Researcher: The target is the iron ABC transporter substrate-binding protein from Planktothricoides.

Target sequence: MSNIKFVNSDNQEIKEVVAAQGANLRLKALENQIDLYKFYGKMMNCGGYGQCATCIVEIVEGEENLSPRSSVEEKKLKKKPANYRLACQTLVNGPVTVKIKP

Starting nanobody, numbered sequentially: QVKLQQSGGGLVQPGGSLRLSCAASESIRYAEGLGWYRQAPGNQRELVATIRLSGKTDYADSVKGRFTISRDNAKNTVYLQMNNLEPGDTAVYYCNLARADYYGKLTHYWGQGTQVTVSS

Folding the sequences together gives this model.
């Protein structure tokens, strides 16, 4: 079991949750009612035509405890720092601190 | 494929109330977004109300204070309570569920539409 600490853009703790090995980061956030989307109104107005919302997070600590970045992440996060992940593509295998809405 | 079944529309006089329901074929507990849209003849579809997983709600200015969105996760149903209805609320109302797929792409699922008519 591993702890996932969720922090806001000011690095203040929102919630710390316990996850089994291999837990999906997006699903753990959703299960704990943590909003991942910075621009929710834009998300709801895009009409389902593609790439207007993503589950981008920043890994503050514990990046070595996560699954490797996927090819999808490499494409979508090409212009972002290396510690940025897509929560839906990220499995948690150890302690990690995750900044939502970076 | 999530299927959304709507009910609860109809004809009502100005000042009246209606409650729209939207039942999902899958759990709504983890949907990134749930909302109601409406479309009047000759107009574009517009967002009316949304509810987040956190419980935070947002409304179009034209319906604030009169409409309330809510959810019942046990019944996989989202509701729109519409009070003090006006002729300008006449439209087809659509419920919407938004979920991210494996790749983080947001997909919208739509109900079939429910006619609401406000007329004296």
């Amino acid at each position: 079991m591993s702890n996932i600490k969720f922090v806001n853009s000011d690095n203040q703790e929102i919630k710390e949750v316990v996850a089994a090995q291999g837990a999906n980061l997006r699903l753990k956030a959703l299960e704990n009612q943590i909003d991942l989307y910075k621009f929710y109104g834009k998300m709801m107005n895009c009409g389902g035509y593609g790439q207007c919302a993503t589950c981008i997070v920043e890994i503050v600590e514990g990046e070595e405890n996560l699954s490797p970045r996927s090819s999808v992440e490499e494409k979508k996060l090409k212009k972002k720092p290396a510690n940025y992940r897509l929560a839906c593509q990220t499995l948690v295998n150890g302690p990690v601190t995750v900044k939502i809405k970076p | 494929q999530v299927k959304l079944q709507q009910s609860g529309g109809g004809l009502v006089q100005p000042g009246g109330s209606l409650r729209l329901s939207c039942a999902a074929s899958e759990s709504i507990r983890y949907a990134e977004g749930l909302g109601w849209y409406r479309q009047a003849p000759g107009n574009q579809r517009e967002l009316v109300a949304t509810i987040r997983l956190s419980g935070k709600t947002d409304y179009a200015d034209s319906v604030k204070g009169r409409f309330t969105i809510s959810r019942d996760n046990a019944k996989n149903t989202v509701y729109l309570q519409m009070n003090n209805l006006e002729p300008g609320d006449t439209a087809v109302y659509y419920c919407n569920l938004a979920r991210a797929d494996y790749y983080g792409k947001l997909t919208h699922y739509w109900g079939q539409g429910t006619q609401v008519t406000v007329s004296s």

Modeller: Every structure and effect on binding here is computed rather than measured.

Researcher: Does the nanobody gain or lose affinity with leucine 53 to valine in CDR2 and tyrosine 103 to aspartate in CDR3?

Modeller: It gains predicted affinity and becomes the incumbent. The starting design has no reliable placement, whereas now Val53 rests against target Leu30, Gln33 and Asp35, and Asp103 grazes target Val72, Cys88 and Gln89. Compact valine may suit that patch, but neither change is isolated.

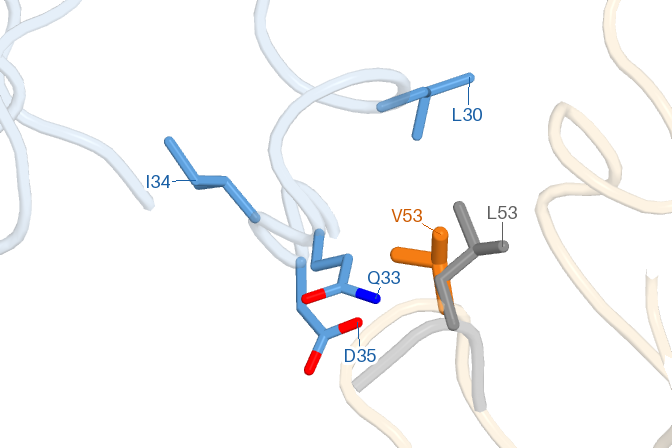
Leucine 53 to valine beside target Leu30, Gln33 and Asp35, with old side chain gray, new orange and target blue. Dashes in these pictures mark polar contacts in a single prediction; some don't hold up in repeat predictions, and the text doesn't count them.

Researcher: Do glycine 33 to tyrosine, leucine 34 to isoleucine, arginine 52 to tryptophan and aspartate 103 to tyrosine make a better or worse binder?

Modeller: A far worse one, as predicted, with no trustworthy pose. Arg52 lies against target Asp35 and Tyr40, and Gly33 skims target Tyr40 and Met44. Large rings may crowd that area.

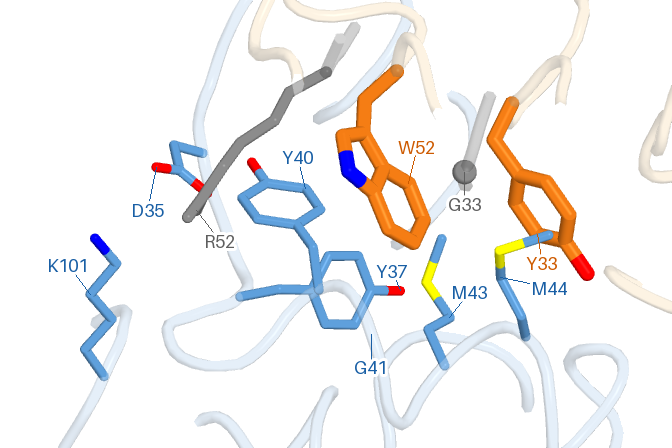
Arginine 52 to tryptophan and glycine 33 to tyrosine near target Asp35, Tyr40 and Met44.

Researcher: Are tyrosine 30 to leucine and lysine 105 to aspartate favourable or unfavourable?

Modeller: Strongly unfavourable in the prediction, leaving the placement uncertain. In the incumbent, CDR1's Tyr30 contacts target Leu30 and Glu31 and makes a backbone hydrogen bond with target Arg26, while Lys105 meets target Gln51. Which change matters is unclear.

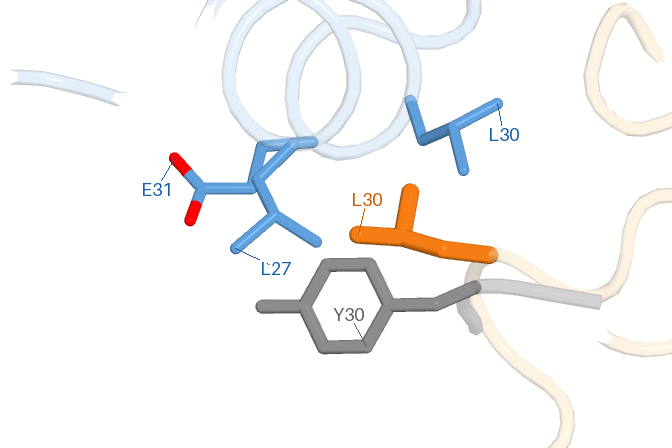
Tyrosine 30 to leucine, laid onto the earlier pose, near target Leu27, Leu30 and Glu31.

Researcher: Do glutamate 32 to serine, glycine 35 to serine, arginine 52 to leucine and aspartate 103 to tyrosine compromise binding?

Modeller: Yes, predicted binding suffers badly, and no dependable complex emerges. Serine cannot replace Glu32's salt bridge with target Arg26, and leucine offers no positive charge beside target Asp35. Both are plausible causes.

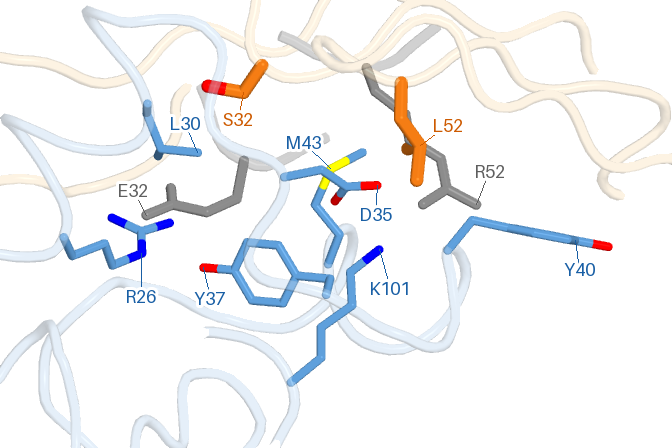
Arginine 52 to leucine and glutamate 32 to serine near target Arg26, Asp35 and Tyr37.

Researcher: What happens with tyrosine 30 to leucine, aspartate 101 to asparagine, lysine 105 to aspartate and threonine 107 to aspartate?

Modeller: Predicted binding improves, making this the incumbent. Binder Leu30 keeps a hydrophobic contact with target Leu30, and Asp105 trades lysine's contact with target Gln51 for a salt bridge with target Lys76. Yet those changes alone fared badly in round three. Positions 101 and 107 make no steady target contact before or after, so contacts don't explain the difference.

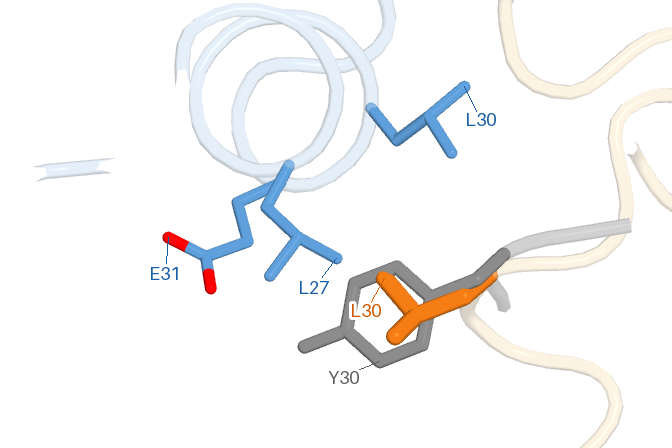
Tyrosine 30 to leucine near target Leu27, Leu30 and Glu31.

Researcher: Is affinity gained or lost with alanine 31 to valine, leucine 34 to valine and aspartate 103 to tyrosine?

Modeller: Gained, by prediction, and all three carry forward. Where Asp103 only brushed the surface, Tyr103 lies against target Val72 and makes a backbone hydrogen bond with target Lys76. A ring plausibly covers hydrophobic valine better than a carboxylate does, though the credit may be shared. Val31 newly grazes target Leu30, Val34 still skims target Tyr40, and Arg52 gains a hydrogen bond to target Tyr37's backbone.

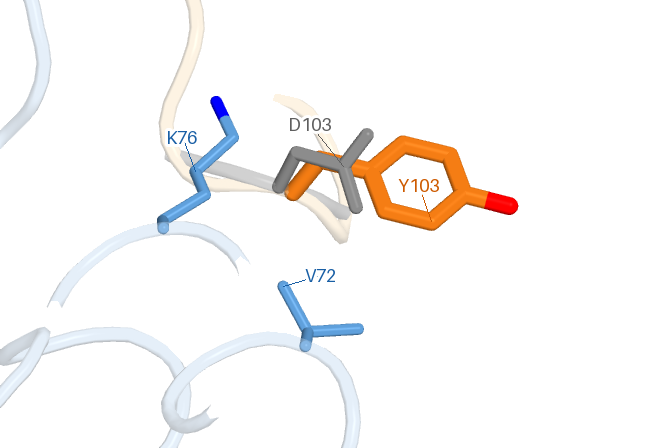
Aspartate 103 to tyrosine near target Val72 and Lys76.

Researcher: Is the binder better or worse with valine 53 to leucine, serine 54 to methionine, arginine 99 to valine and alanine 100 to serine?

Modeller: Much worse in the modelling, with no credible placement. Ser54 hydrogen-bonds to target Asp35 through both backbone and side chain, and methionine lacks the hydroxyl. The other changes could disturb Val53's fit or Ala100's contact with target Arg26.

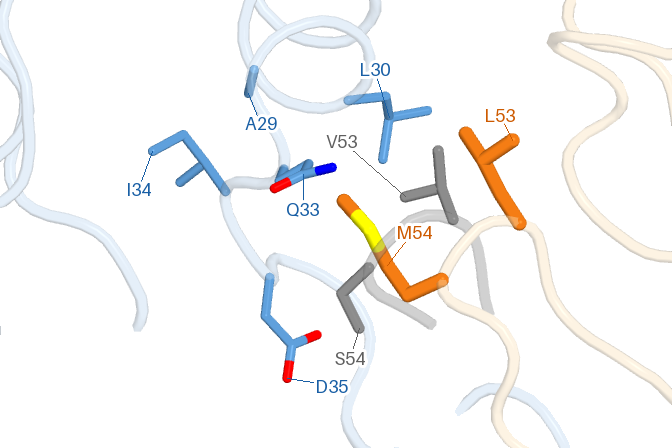
Serine 54 to methionine and valine 53 to leucine near target Leu30, Gln33 and Asp35.

Researcher: Are leucine 30 to tyrosine and arginine 52 to serine favourable?

Modeller: They are predicted to be very unfavourable. Tyr30 regains its backbone hydrogen bond with target Arg26. Ser52 hydrogen-bonds to target Asp35, but gives up arginine's salt bridge there, its contact with target Tyr40 and its bond to target Tyr37's backbone. Those losses probably outweigh removing a positive charge near target Lys101.

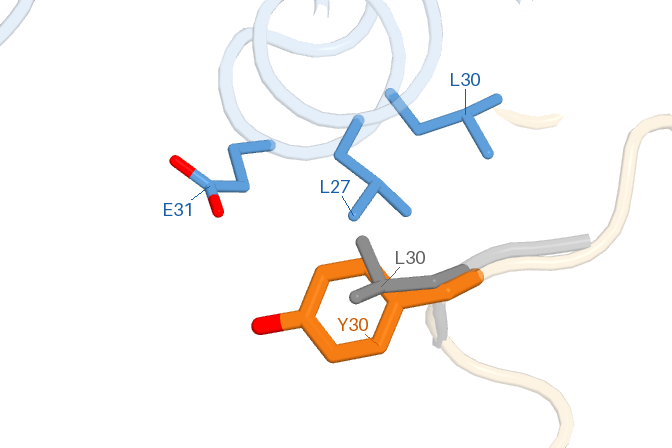
Leucine 30 to tyrosine near target Leu27, Leu30 and Glu31.

Researcher: Do threonine 50 to aspartate and tyrosine 103 to tryptophan compromise binding?

Modeller: No, predicted binding is about level, and the incumbent stays. Trp103 keeps tyrosine's contacts with target Val72 and Lys76, suggesting either ring serves. Asp50 only grazes target Tyr40 and Gly41, where threonine sat against target Tyr40 and Met44. Around target Tyr37, Ala100 gains contact while Arg52 loses its hydrogen bond.

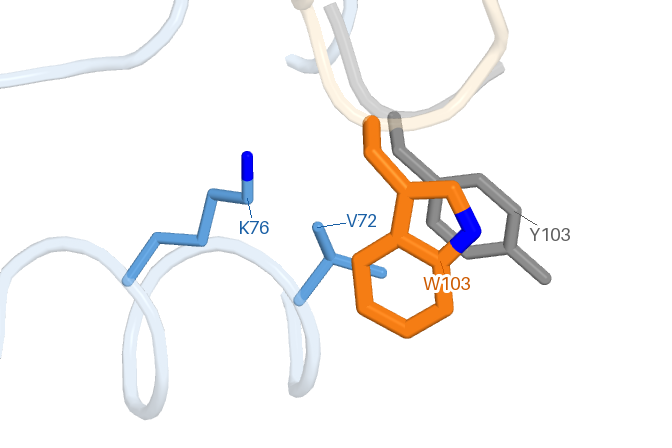
Tyrosine 103 to tryptophan near target Val72 and Lys76.

Researcher: What happens with arginine 52 to tryptophan and serine 54 to lysine?

Modeller: Predicted binding deteriorates sharply, and the pose becomes unreliable. Both original side chains engage target Asp35. Lysine might seem a natural partner for an aspartate, but it may be too long to replace serine's close hydrogen bond, while tryptophan cannot form arginine's salt bridge.

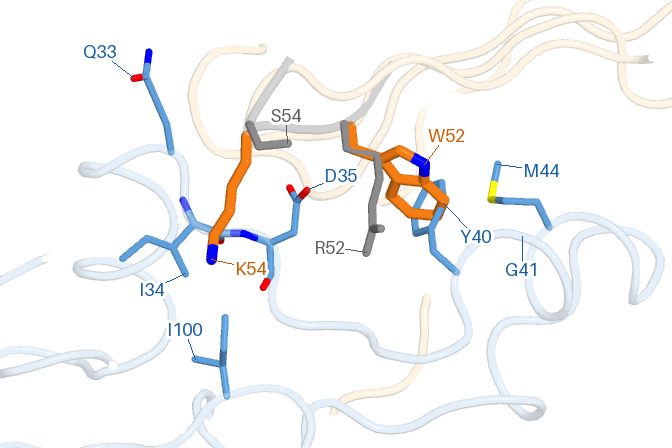
Arginine 52 to tryptophan and serine 54 to lysine, laid onto the earlier pose, near target Asp35 and Tyr40.

Researcher: Do valine 53 to phenylalanine, arginine 99 to serine and alanine 100 to glycine gain or lose affinity?

Modeller: They lose a great deal of predicted affinity. Phe53 adds contact with target Ile34, and Gly104 gains a backbone bond with target Cys55. However, Arg52's packing and Ser54's backbone bond at target Asp35 disappear, perhaps because the ring displaces CDR2. Gly100 also meets target Arg26 more lightly than alanine does.

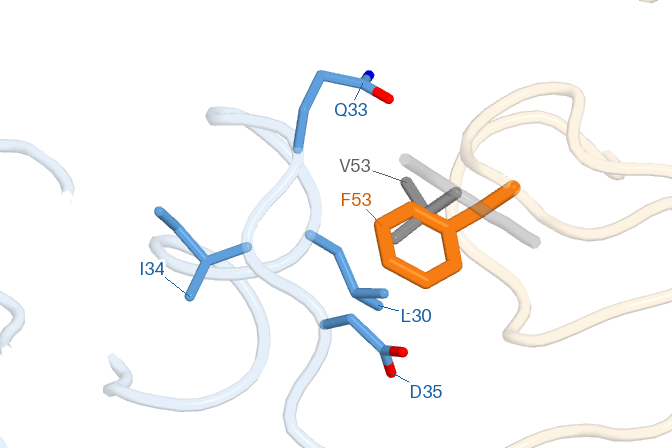
Valine 53 to phenylalanine near target Leu30, Gln33, Ile34 and Asp35.

Researcher: Do leucine 30 to tyrosine and tyrosine 103 to aspartate give a better or worse binder?

Modeller: A much worse one is predicted, without a convincing pose. The variant replaces both the leucine against target Leu30 and Glu31 and the ring over target Val72. Both replacements occur in an earlier incumbent, so their effect apparently depends on the surrounding sequence.

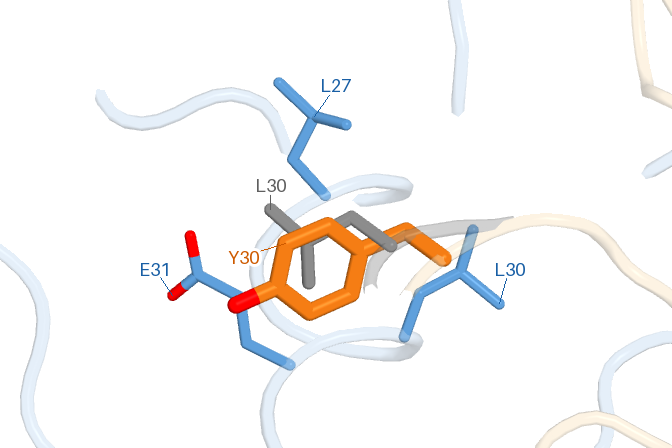
Leucine 30 to tyrosine near target Leu27, Leu30 and Glu31.

Researcher: Are leucine 30 to isoleucine, glycine 33 to isoleucine and leucine 106 to valine favourable or unfavourable?

Modeller: Highly unfavourable, computationally, with no settled placement. Leu106 nestles against target Tyr37 and Tyr40, which shorter valine may not reach. Isoleucine also adds bulk where Gly33 skims target Tyr40, and reshapes the contact with target Leu30.

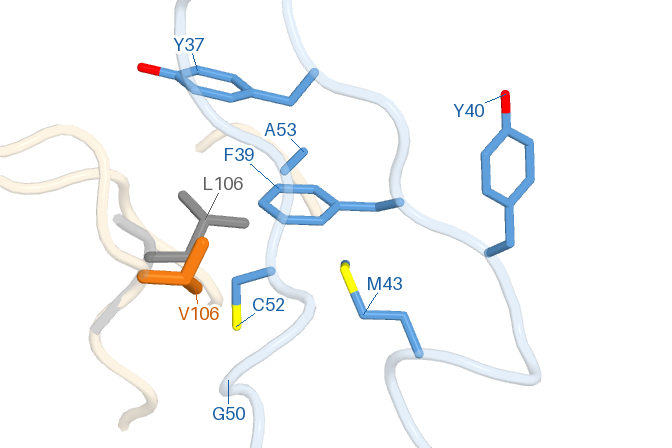
Leucine 106 to valine near target Tyr37, Tyr40 and Met43.

Researcher: Do serine 54 to alanine, glycine 104 to asparagine and leucine 106 to phenylalanine compromise binding?

Modeller: Yes, severely, in the prediction. Ala54 loses serine's hydrogen bonds with target Asp35. Asn104 exchanges glycine's backbone bond with target Tyr37 for contacts with target Thr54, Cys55, Lys76 and Leu86, and Phe106 adds target Met44. Meanwhile Val53 slips off target Gln33 and Asp35, and Tyr103 off target Val72, so the new contacts seem to cost established ones.

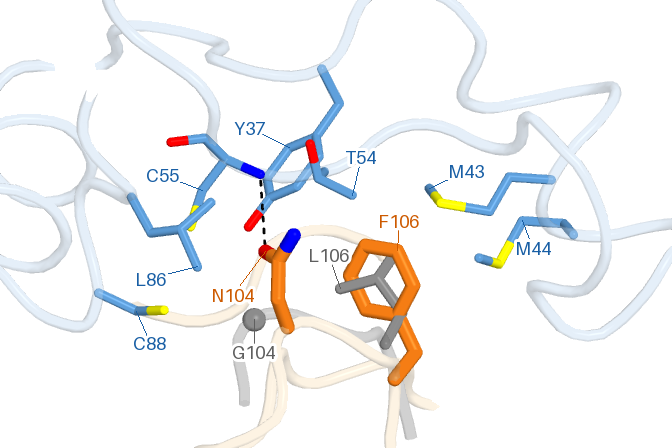
Glycine 104 to asparagine and leucine 106 to phenylalanine near target Tyr37, Met44 and Cys55.

Researcher: What happens with valine 53 to arginine and leucine 106 to methionine?

Modeller: Modelled binding falls steeply, and the placement is doubtful. Arginine puts a long, charged chain where valine fits against target Leu30, Gln33 and Asp35. Flexible methionine may also sit less snugly than leucine against target Tyr37 and Tyr40.

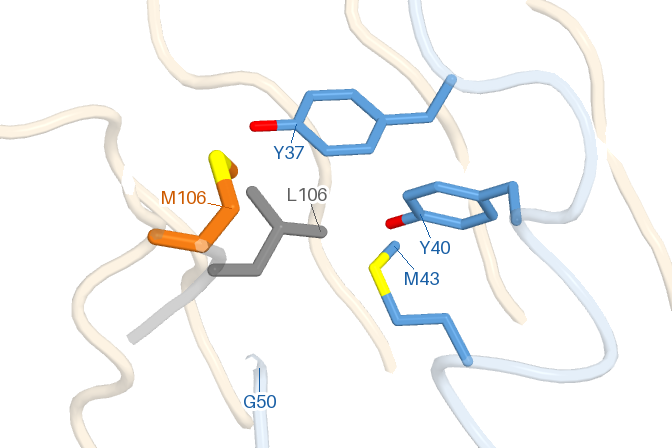
Leucine 106 to methionine, laid onto the earlier pose, near target Tyr37 and Tyr40.

Researcher: Is affinity gained or lost with leucine 30 to tyrosine, valine 34 to alanine and arginine 52 to serine?

Modeller: Predicted affinity is lost. Ser52 again keeps just a hydrogen bond to target Asp35, and Tyr30 bonds with target Arg26 but leaves target Leu30. The drop is milder than in round eight, which differs only at position 34. Ala34 makes no steady contact, so it may act indirectly: Thr50, Val53 and Ala100 gain interactions with target Met43, Asp35 and Tyr37, respectively.

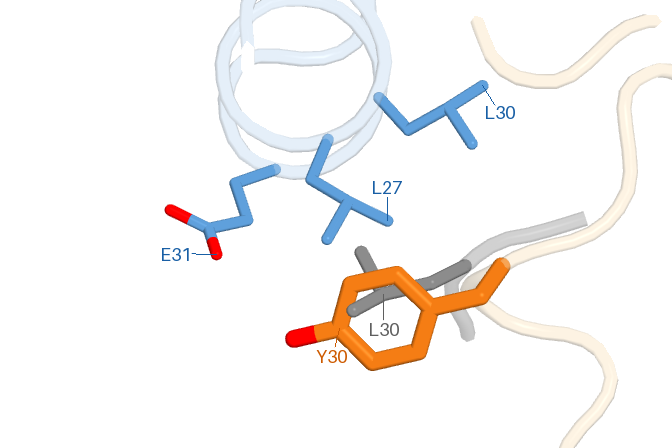
Leucine 30 to tyrosine near target Leu27, Leu30 and Glu31.

Researcher: Do leucine 30 to tyrosine and serine 54 to histidine make it better or worse?

Modeller: Far worse, by prediction, with no reliable pose. Histidine can hydrogen-bond, but may be too bulky for serine's place beside target Asp35. Tyrosine's share of the loss cannot be separated.

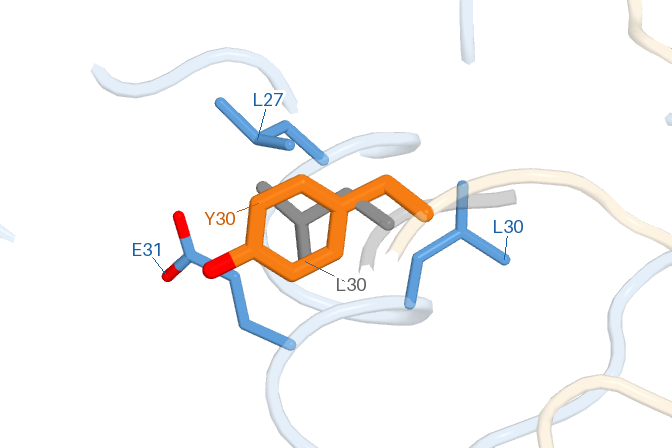
Leucine 30 to tyrosine near target Leu27, Leu30 and Glu31.

Researcher: Are arginine 29 to histidine, arginine 52 to tyrosine, arginine 99 to lysine and glycine 104 to aspartate favourable?

Modeller: The prediction is strongly unfavourable. Positions 29 and 99 remain peripheral. Asp104 hydrogen-bonds to target Tyr37 and Cys55 and adds contacts with target Thr54, Leu86 and Cys88, possibly at the cost of burying its charge. Tyr52 keeps target Tyr40 but loses the salt bridge with target Asp35, and Glu32 leaves target Leu30.

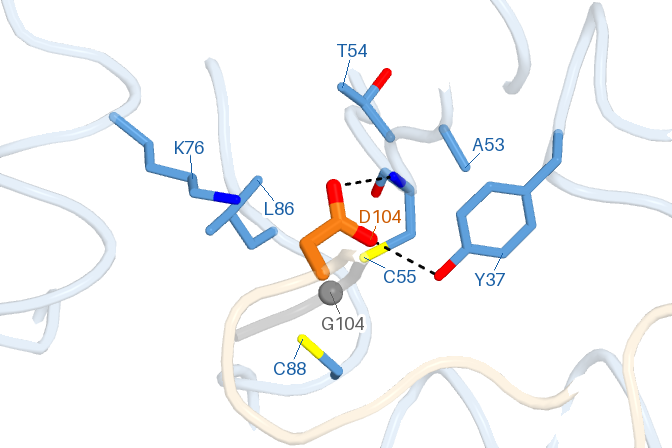
Glycine 104 to aspartate near target Tyr37, Thr54, Cys55 and Leu86.

Researcher: Which design is best overall?

Modeller: The round six design, predicted to bind far better than the start, with a confidently modelled interface: QVKLQQSGGGLVQPGGSLRLSCAASESIRLVEGVGWYRQAPGNQRELVATIRVSGKTDYADSVKGRFTISRDNAKNTVYLQMNNLEPGDTAVYYCNLARANYYGDLDHYWGQGTQVTVSS

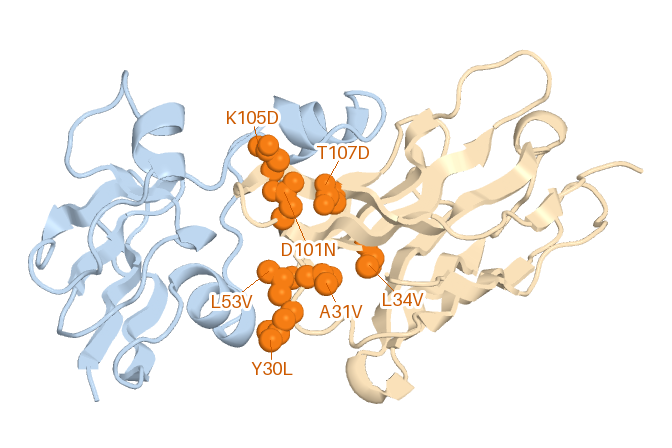
The final complex, target pale blue and binder pale orange, with side chains differing from the start as orange spheres.

Researcher: What does this target want from a binder?

Modeller: The predictions favour a CDR2 built around target Asp35, with Arg52 for the salt bridge, compact hydrophobic Val53, and small, hydrogen-bonding Ser54. In CDR1 they favour leucine at 30 against target Leu30, and acidic Glu32 facing target Arg26.

In CDR3 they favour an aromatic ring at 103, joining Tyr102 over target Val72, then glycine at 104, acidic Asp105 facing target Lys76, and Leu106 against target Tyr37 and Tyr40. The binder's framework Tyr37, along with Thr50, Ala98 and His108, covers target Met44. Asn101 and Asp107 are worth keeping together despite lacking steady contacts.

Since changes always come in groups, individual preferences are inferences. The predictions argue against replacing Arg52 or Ser54, enlarging positions 33, 53 or 104, and gaining new contacts at the expense of those around target Asp35.